# Reading a binder surface on a TetR-family regulator, one substitution at a time

An aspartate on a helix of the target gives this site its character: it is a negative charge set beside greasy neighbors, and a binder has to answer both. The target is a transcriptional regulator of the TetR family, from Flavobacteriia; the sequence shown may be one domain of it. TetR-family proteins typically bind DNA and control gene expression.

Wherever this text says binding gets better or worse, it reports a computer's prediction, not a measurement, and the structures are modelled too.

Target sequence: MTRKKQILQTAALLFKERGYSAVTMRDLAAAMDMKAASLYNHISGKQEILATLILEVAHEFTTGMDAVELDDKSAFAKAEQLILLHIKIALEYTNALAVLNTDWMHLEGAAYQEYILLRKTYELDFKKILQSGISTGEFKNISVETMLFNLLSTLRSIYLWIPKKSATEVADLKKELPQILLTGISS

Starting minibinder, the first parent: DDERERSDLNVARRIIDDIRRAIREFSDDDDDDDDDDDRERRRRLKARQMRRFGPRLAIAFSVWIESGNEELGALLRKVMALYNELANQ

The predicted pose of the binder on its target:
């Protein structure tokens, strides 16, 4: 693991625990047992750290959506896979996903623009899957905006729960959450 | 300020690197060992990724315009040449 990756991992934990605004470069240096000047050999500042953490997770969602859209599966099956994608990312990017959910508004400049682009694209793709399901009769003919809001409100909150779950509880969640979330919109 | 400009340059470089990598991977798609389903899947992936290239490049161009950074300008010219070659296929 590179020194930069170690810095990013520690920063994600500090940002998650204290909030982006409250963590200083000096705090990070102390947590890393480094001089602050040594940190600046690897990163340019707090914004680069925030951007790297958030955009990495945003790209994982983008890649995962690409994979779901490429399969010739029903809209219901695709929605299931997206729910599983959110669980997977919450397990693999626990701290960075928490930072994304709580601190995305602190992104500046090009990083903010890139994040907003990726987020909007993901939401539009999810919406298209839901509309496809309405067209095929898999989902109720109700507002697609309401369906999306309901699904994403839950899915964007699971990062609070997943770190506390055992492997058995995670397996149960993967089985049960799609059923819980998709029964309400199924025809 | 200087921190924001450095962050913007890093984001723009990452956008360009991602797009160059994706385009290189498109060229690798013609492996004769792949079956027809794998080829079709890769073609659809290419189309989805290409739809994002334009908006992402616009972000990188905005950074270049504001910074005047010559290295970024050179990187942008290279990726635009690759993108235009791909669009003519």
């Amino acid at each position: 693991m590179t020194r930069k990756k170690q810095i990013l991992q520690t920063a994600a934990l500090l940002f998650k625990e204290r909030g982006y605004s409250a963590v200083t470069m000096r705090d990070l240096a102390a947590a890393m047992d480094m001089k602050a000047a040594s940190l600046y050999n690897h990163i340019s500042g707090k914004q680069e750290i925030l951007a790297t953490l958030i955009l990495e997770v945003a790209h994982e969602f983008t890649t995962g959506m690409d994979a779901v859209e490429l399969d010739d599966k029903s809209a219901f099956a695709k929605a299931e896979q997206l729910i599983l994608l959110h669980i997977k990312i919450a397990l693999e990017y626990t701290n960075a996903l928490a930072v994304l959910n709580t601190d995305w508004m602190h992104l500046e400049g090009a990083a903010y623009q890139e994040y907003i682009l990726l987020r909007k694209t993901y939401e539009l793709d999810f919406k298209k899957i839901l509309q496809s399901g309405i067209s095929t009769g898999e989902f109720k003919n109700i507002s697609v905006e309401t369906m999306l809001f309901n699904l994403l409100s839950t899915l964007r909150s699971i990062y609070l729960w997943i770190p506390k779950k055992s492997a058995t509880e995670v397996a149960d969640l993967k089985k049960e959450l799609p059923q819980i979330l998709l029964t309400g919109i199924s025809s | 300020d200087d921190e924001r400009e450095r962050s913007d340059l890093n984001v723009a470089r990452r956008i360009i690197d991602d797009i160059r990598r994706a385009i290189r991977e498109f060229s690798d798609d013609d492996d004769d060992d792949d079956d027809d389903d794998d080829r079709e899947r890769r073609r659809r992936l290419k189309a989805r990724q290409m739809r994002r290239f334009g908006p992402r490049l616009a972000i990188a161009f905005s950074v270049w315009i504001e910074s005047g950074n010559e290295e970024l300008g050179a990187l942008l010219r290279k990726v635009m040449a690759l993108y235009n070659e791909l669009a003519n296929q």

The aspartate is target D66. Two binder helices cover the site. Helix 1 runs past target residues S44 to E48 and A110 to E114; helix 2 runs past T62 to L70 and L117.

## I15R + R48H + P55W

In the parent, binder I15 rests on target E114, P55 on L117, and R48 forms salt bridges with D66, E69 and D125. Might the I15R + R48H + P55W variant be expected to bind the target more poorly?

Yes, much poorer binding is predicted. The model finds no reliable placement for this variant, so there are no new contacts to read. Losing the full positive charge at 48, among three acids, is a plausible contributor, but the three substitutions cannot be separated here.

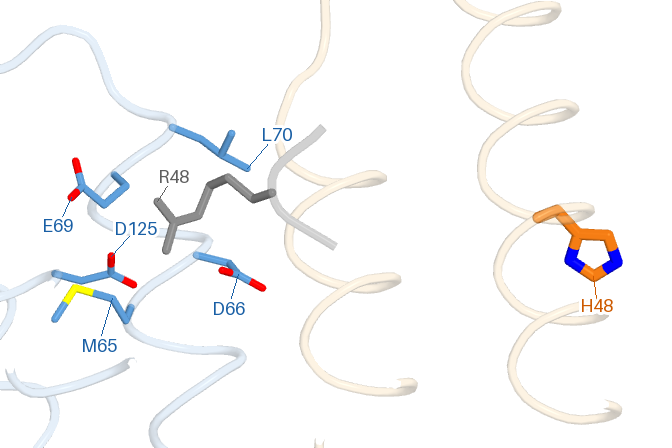
R48H laid onto the parent's pose, with the old side chain gray, the new one orange, and target residues M65, D66, E69, L70 and D125 blue. Only one of the repeated predictions is pictured each time, with dashes for its possible hydrogen bonds; some don't hold up in repeat predictions, and the text doesn't count them.

## V11I + L45I + I59F

These swaps all keep side chains hydrophobic. Binder V11 touches target A110 and A111, L45 touches D66 and L70, and I59 sits against A110, Q113 and E114. Before I put V11I + L45I + I59F on the order sheet, tell me: does it hurt predicted binding to the target?

Yes, binding is predicted to suffer badly, and the interface can no longer be placed with confidence. Perhaps the changed sizes and shapes fit less well, but nothing shows which substitution matters.

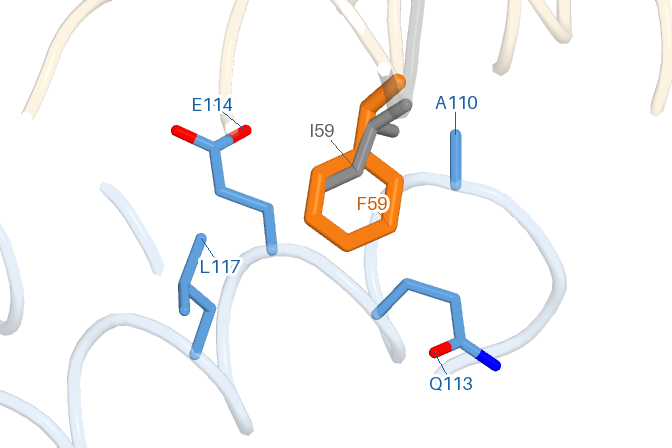
I59F, shown with target residues A110, Q113, E114 and L117.

## R4P + R44M + R48H

Binder R4 only grazes target G109. R44 lies on L70 and hydrogen-bonds to its backbone, while R48 holds its three acids. Compare the R4P + R44M + R48H variant with the parent: which is predicted to bind the target more tightly?

The parent, by a wide margin. The variant has no dependable modelled pose. It gives up positive charge at all three positions, which probably suits an acidic patch poorly, and proline can also disturb a helix. The blame stays shared.

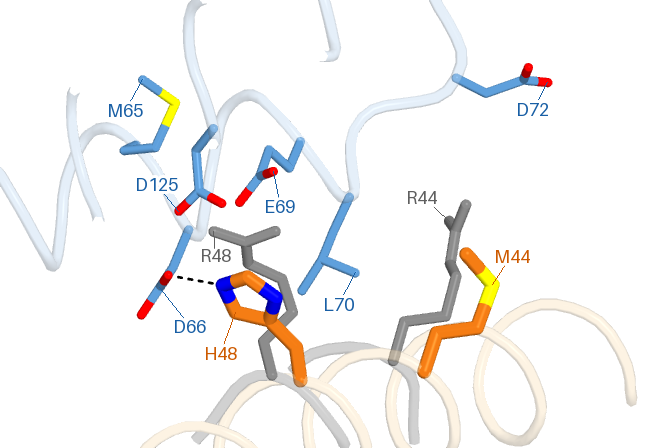
R48H and R44M, shown with target residues M65, D66, E69, L70, D72 and D125.

## R4Y + L45V + Q49N

Here R4 and Q49 start with only marginal contacts, to target G109 and D66 respectively, while L45 lies on D66 and L70. What happens to predicted binding of the target when the binder carries R4Y + L45V + Q49N?

Binding probably deteriorates, and by a lot. Yet this time there is a pose to inspect. Y4 gains contact with Q47 and E108, including a hydrogen bond to E108. V45 keeps L70 but loses D66, and N49 still makes only slight contact. Elsewhere, binder R41 and R44 lose their hold on L70. The shorter V45 may weaken this end of helix 2, though the trio does not prove it; new contacts at one end evidently do not guarantee a better prediction.

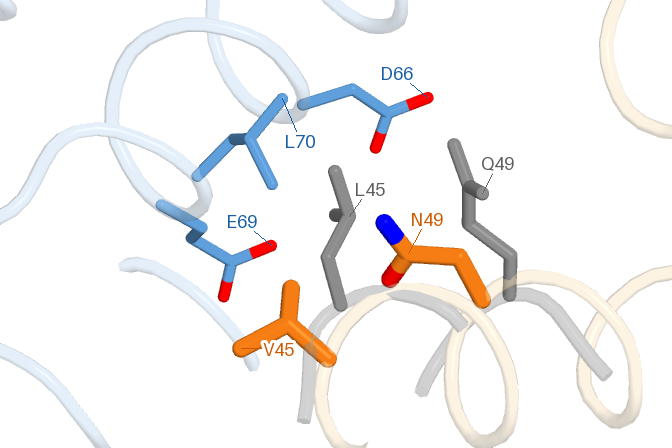
L45V and Q49N, with the old binder laid onto the new pose and target residues D66, E69 and L70 shown.

## R56L

One substitution now, on helix 2. Binder R56 forms a salt bridge with target E114. Would R56L hurt how this binder is predicted to stick to the target?

No, it should help. L56 now lies against both E114 and L117, and binder R14, on helix 1, takes up a salt bridge with E114. A likely reason is that leucine offers L117 a hydrophobic partner while E114 still has a positive one. R56L is carried forward into the new parent.

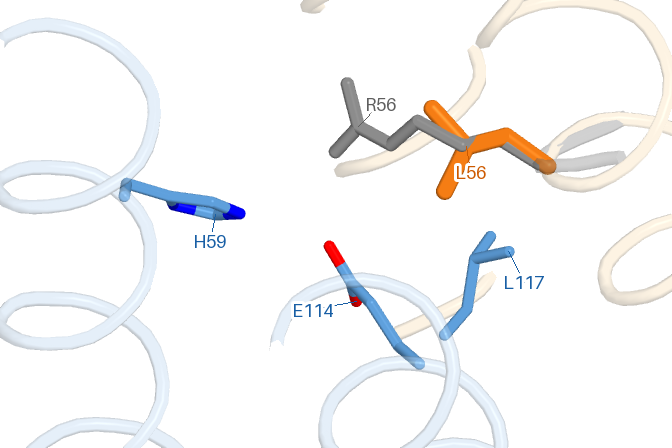
R56L, shown with target residues H59, E114 and L117.

## R52Q

Binder R52 touches target T62 and forms a salt bridge with D66. Glutamine is polar but uncharged. Might the R52Q variant be expected to bind the target more poorly?

Yes, far poorer binding is expected, with no trustworthy pose. With a single substitution the cause is easier to locate: glutamine cannot form the salt bridge to D66, which probably matters.

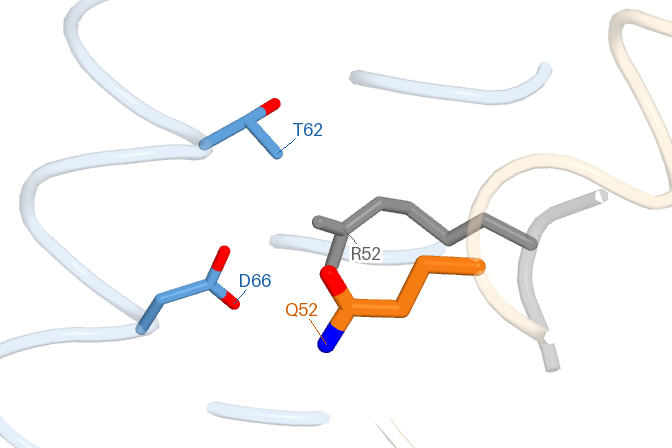
R52Q laid onto the parent's pose, with target residues T62 and D66.

## R48H

This swap has appeared before only in company. Binder R48 still pairs with target D66, E69 and D125. Before I put R48H on the order sheet, tell me: does it hurt predicted binding to the target?

Yes, severely, even alone. The modelled interface becomes uncertain. Histidine is shorter than arginine and mostly uncharged near neutral pH, so it is probably a weak substitute among these acids.

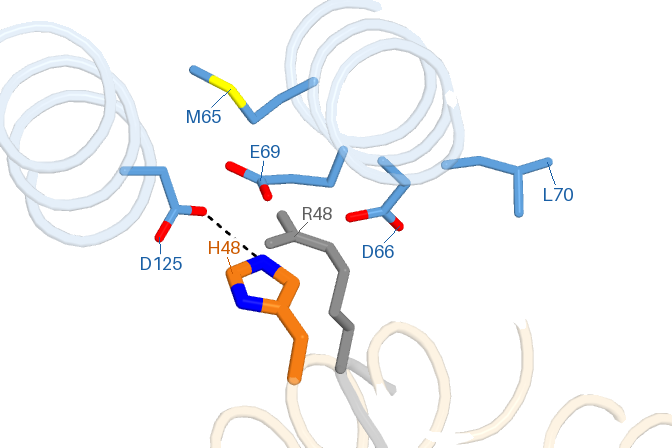
R48H on its own, with target residues M65, D66, E69, L70 and D125.

## S7V + N10K + R44Q

Binder S7 barely meets target Q47 and E48, and N10 barely meets E48. R44 does more: it touches L70, hydrogen-bonds to that residue's backbone and forms a salt bridge with D72. Compare the S7V + N10K + R44Q variant with the parent: which is predicted to bind the target more tightly?

The variant. V7 now sits firmly on Q47 and E48. K10 forms a salt bridge with E48 and a hydrogen bond to S44. Q44 keeps its contact with L70 but not the polar links, and small contacts from binder R6 and R41 fade. The gains on helix 1 may outweigh those losses, with K10's charge suiting E48, but the three were not tested apart. All three are carried forward with R56L.

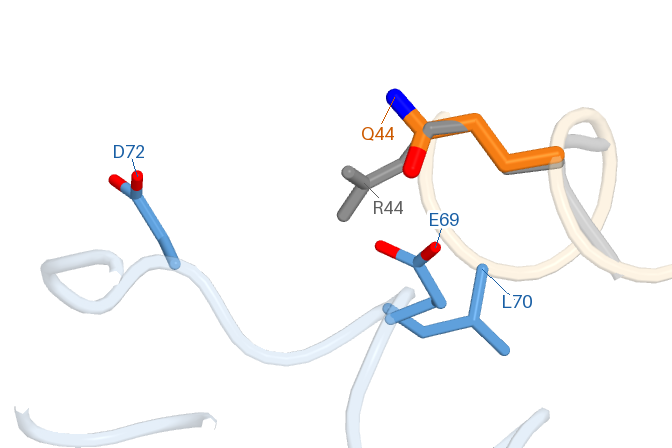
R44Q, shown with target residues E69, L70 and D72.

## K10M + L45K + R52N

K10 now holds target E48 and S44; L45 covers D66 and L70; R52 pairs with D66 and touches T62. What happens to predicted binding of the target when the binder carries K10M + L45K + R52N?

Binding probably deteriorates sharply, with no settled pose. Two positive charges facing target acids disappear, at 10 and 52. That fits the loss at 52 seen with glutamine, but the shares of K10M and L45K remain unknown.

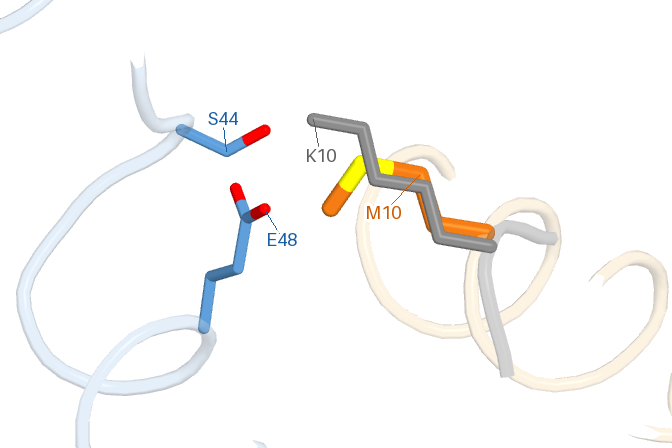
K10M laid onto the parent's pose, with target residues S44 and E48.

## E3I + R4Q + R41P

Binder E3 touches target S44 and G45 and hydrogen-bonds to the backbone of K46 and Q47. R4 and R41 only brush the target, at E108 and G109 and at L70. Would E3I + R4Q + R41P hurt how this binder is predicted to stick to the target?

Yes, heavily; the model no longer places the binder with confidence. Isoleucine cannot make E3's hydrogen bonds, and proline may disturb helix 2. Either could be responsible, or both.

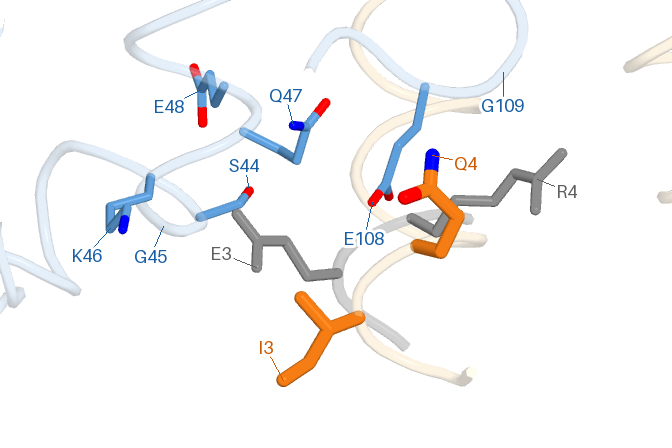
E3I and R4Q laid onto the parent's pose, with target residues S44, G45, K46, Q47, E48, E108 and G109.

## R52H

Back to binder R52, with its salt bridge to target D66 and its contact with T62. Might the R52H variant be expected to bind the target more poorly?

Yes, much more poorly, and again without a firm pose. As with glutamine, the dependable positive charge opposite D66 is gone, which is the likeliest reason.

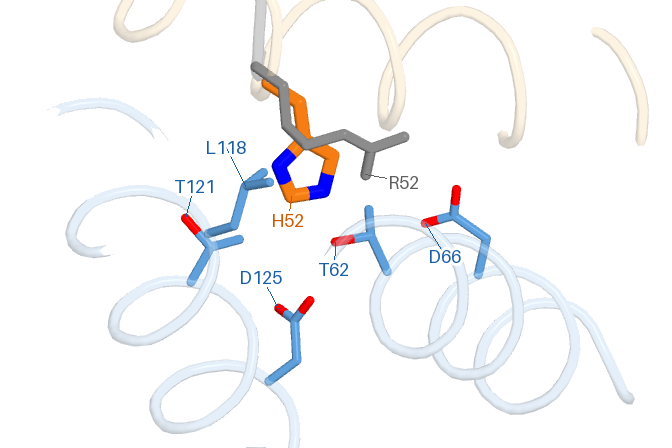
R52H laid onto the parent's pose, with target residues T62, D66, L118, T121 and D125.

## R41K + Q44R + R52D

Binder R41 grazes target L70, Q44 lies on L70, and R52 pairs with D66. Q44R restores an earlier arginine; R52D reverses a charge. Before I put R41K + Q44R + R52D on the order sheet, tell me: does it hurt predicted binding to the target?

Yes, by a large margin, and no pose can be relied on. An aspartate facing D66 should repel it, so R52D is the natural suspect, though the variant does not isolate it.

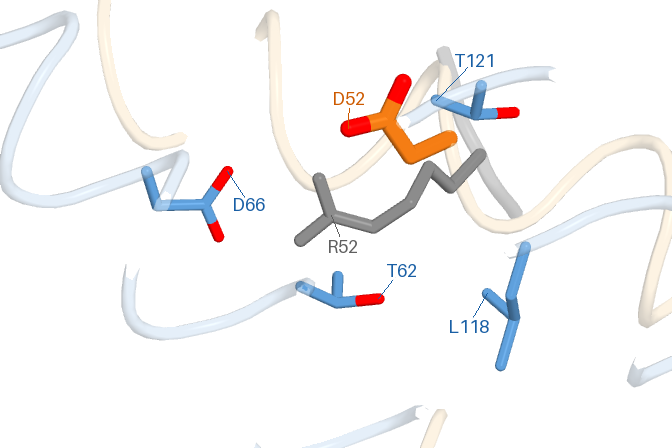
R52D laid onto the parent's pose, with target residues T62, D66, L118 and T121.

## R41E + L45A + L56D

R41 still grazes target L70, L45 covers D66 and L70, and L56 covers E114 and L117. Compare the R41E + L45A + L56D variant with the parent: which is predicted to bind the target more tightly?

The parent, decisively; the variant's pose is unresolved. The set removes hydrophobic surface at 45 and 56 and adds negative charge near acidic residues. All of this looks unfavorable, but it is not separable.

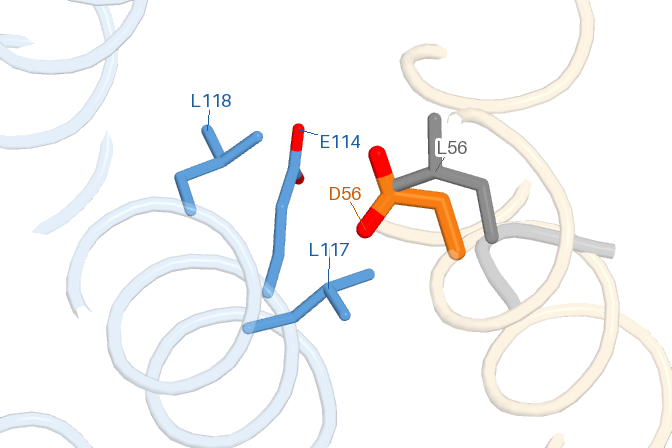
L56D laid onto the parent's pose, with target residues E114, L117 and L118.

## R41K

Binder R41 makes only a faint contact with target L70, and lysine keeps the charge. What happens to predicted binding of the target when the binder carries R41K?

Binding probably stays level. K41 makes the same faint contact, so a like-for-like charge at the margin seems to change little. The parent is kept.

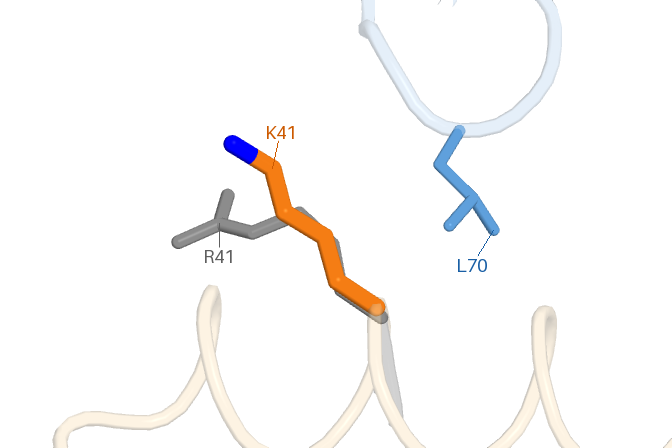
R41K, shown with target residue L70.

## L45K

Binder L45 lies against target D66 and L70. A lysine might find D66 attractive, but not L70. Would L45K hurt how this binder is predicted to stick to the target?

Yes, it is predicted to hurt greatly, and the pose is lost. Being near an acid is evidently not enough: the likely cost is a charged side chain where a hydrophobic one met L70.

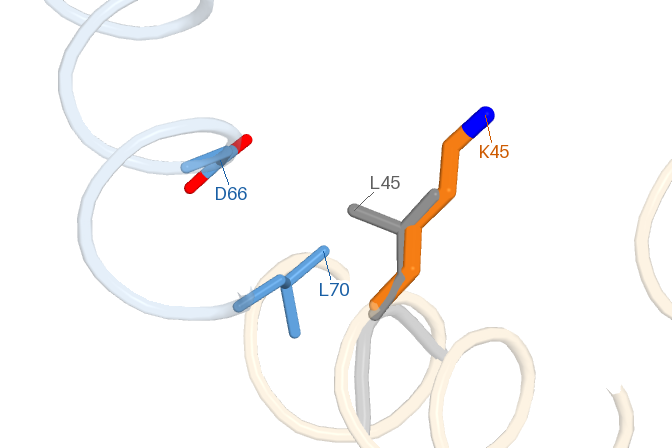
L45K laid onto the parent's pose, with target residues D66 and L70.

## R4M + D8R + R14V

R4 brushes target E108 and G109. Binder D8 touches A110 and hydrogen-bonds to its backbone, and R14 forms the salt bridge with E114. Might the R4M + D8R + R14V variant be expected to bind the target more poorly?

Yes, far more poorly, with no believable placement. Valine cannot replace R14's salt bridge, and D8R swaps a short acid for a long base. Which one costs more is unknown.

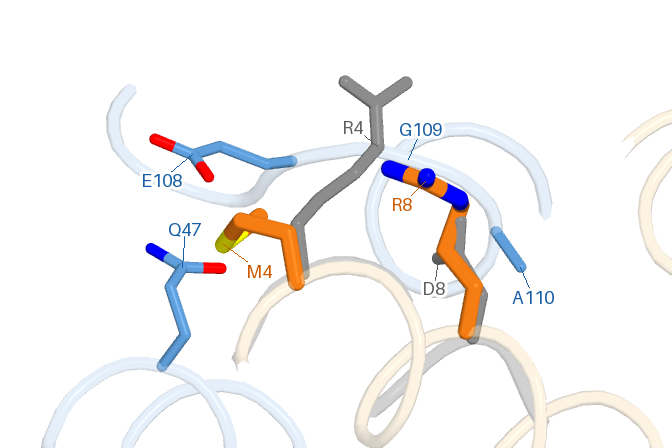
D8R and R4M laid onto the parent's pose, with target residues Q47, E108, G109 and A110.

## R4E + D8L + R41K

D8 again holds target A110 and its backbone, while R4 and R41 have only faint contacts. Before I put R4E + D8L + R41K on the order sheet, tell me: does it hurt predicted binding to the target?

Yes, badly, and the modelled pose falls apart. R41K was neutral alone, so suspicion shifts to the other two: leucine cannot make D8's hydrogen bond, and R4E puts a negative charge near E108.

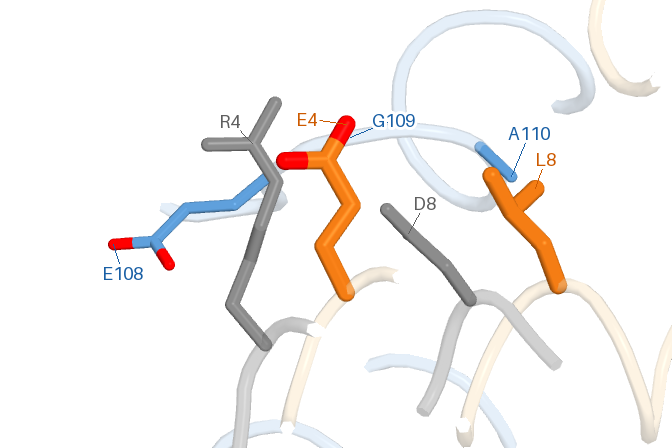
D8L and R4E laid onto the parent's pose, with target residues E108, G109 and A110.

## The best design and what the target wants

The overall best is the starting binder with R56L + S7V + N10K + R44Q, predicted to bind far better than the start.

Best design: DDERERVDLKVARRIIDDIRRAIREFSDDDDDDDDDDDRERRRQLKARQMRRFGPLLAIAFSVWIESGNEELGALLRKVMALYNELANQ

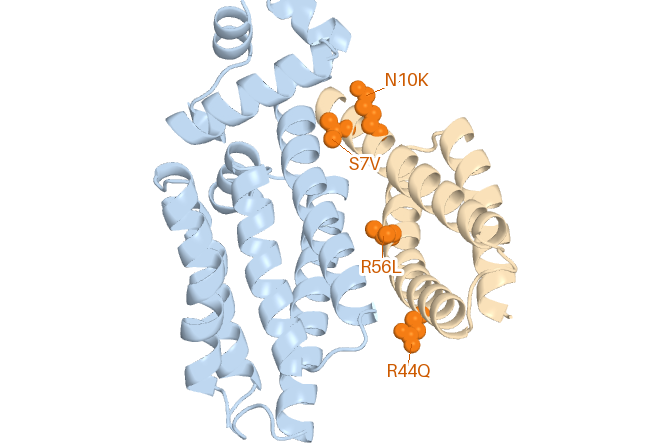
The whole complex, target pale blue and binder pale orange, with side chains that differ from the start as orange spheres.

The predictions favor positive charge in the middle of helix 2. Binder R48 and R52 serve the acids around target D66, and single substitutions support keeping both: histidine fails at 48, and glutamine and histidine fail at 52.

Beside them, position 45 favors leucine against target L70. Lysine fails alone; isoleucine, valine and alanine appear only in losing groups, so the case against them is weaker. Position 56 favors leucine over arginine, next to L117, with binder R14 left to pair with E114.

On helix 1, the best design has V7 on target Q47 and E48, and K10 paired with E48, though their separate value is untested. E3 and D8, which hydrogen-bond to the target's backbone, look worth keeping, but every change there came in a group. Position 41 tolerates lysine in place of arginine.

What to avoid, on these predictions, is giving up the arginines that face D66 or putting a charge at 45. More acid near the target's acidic residues also looks risky, though it was tried only in combination.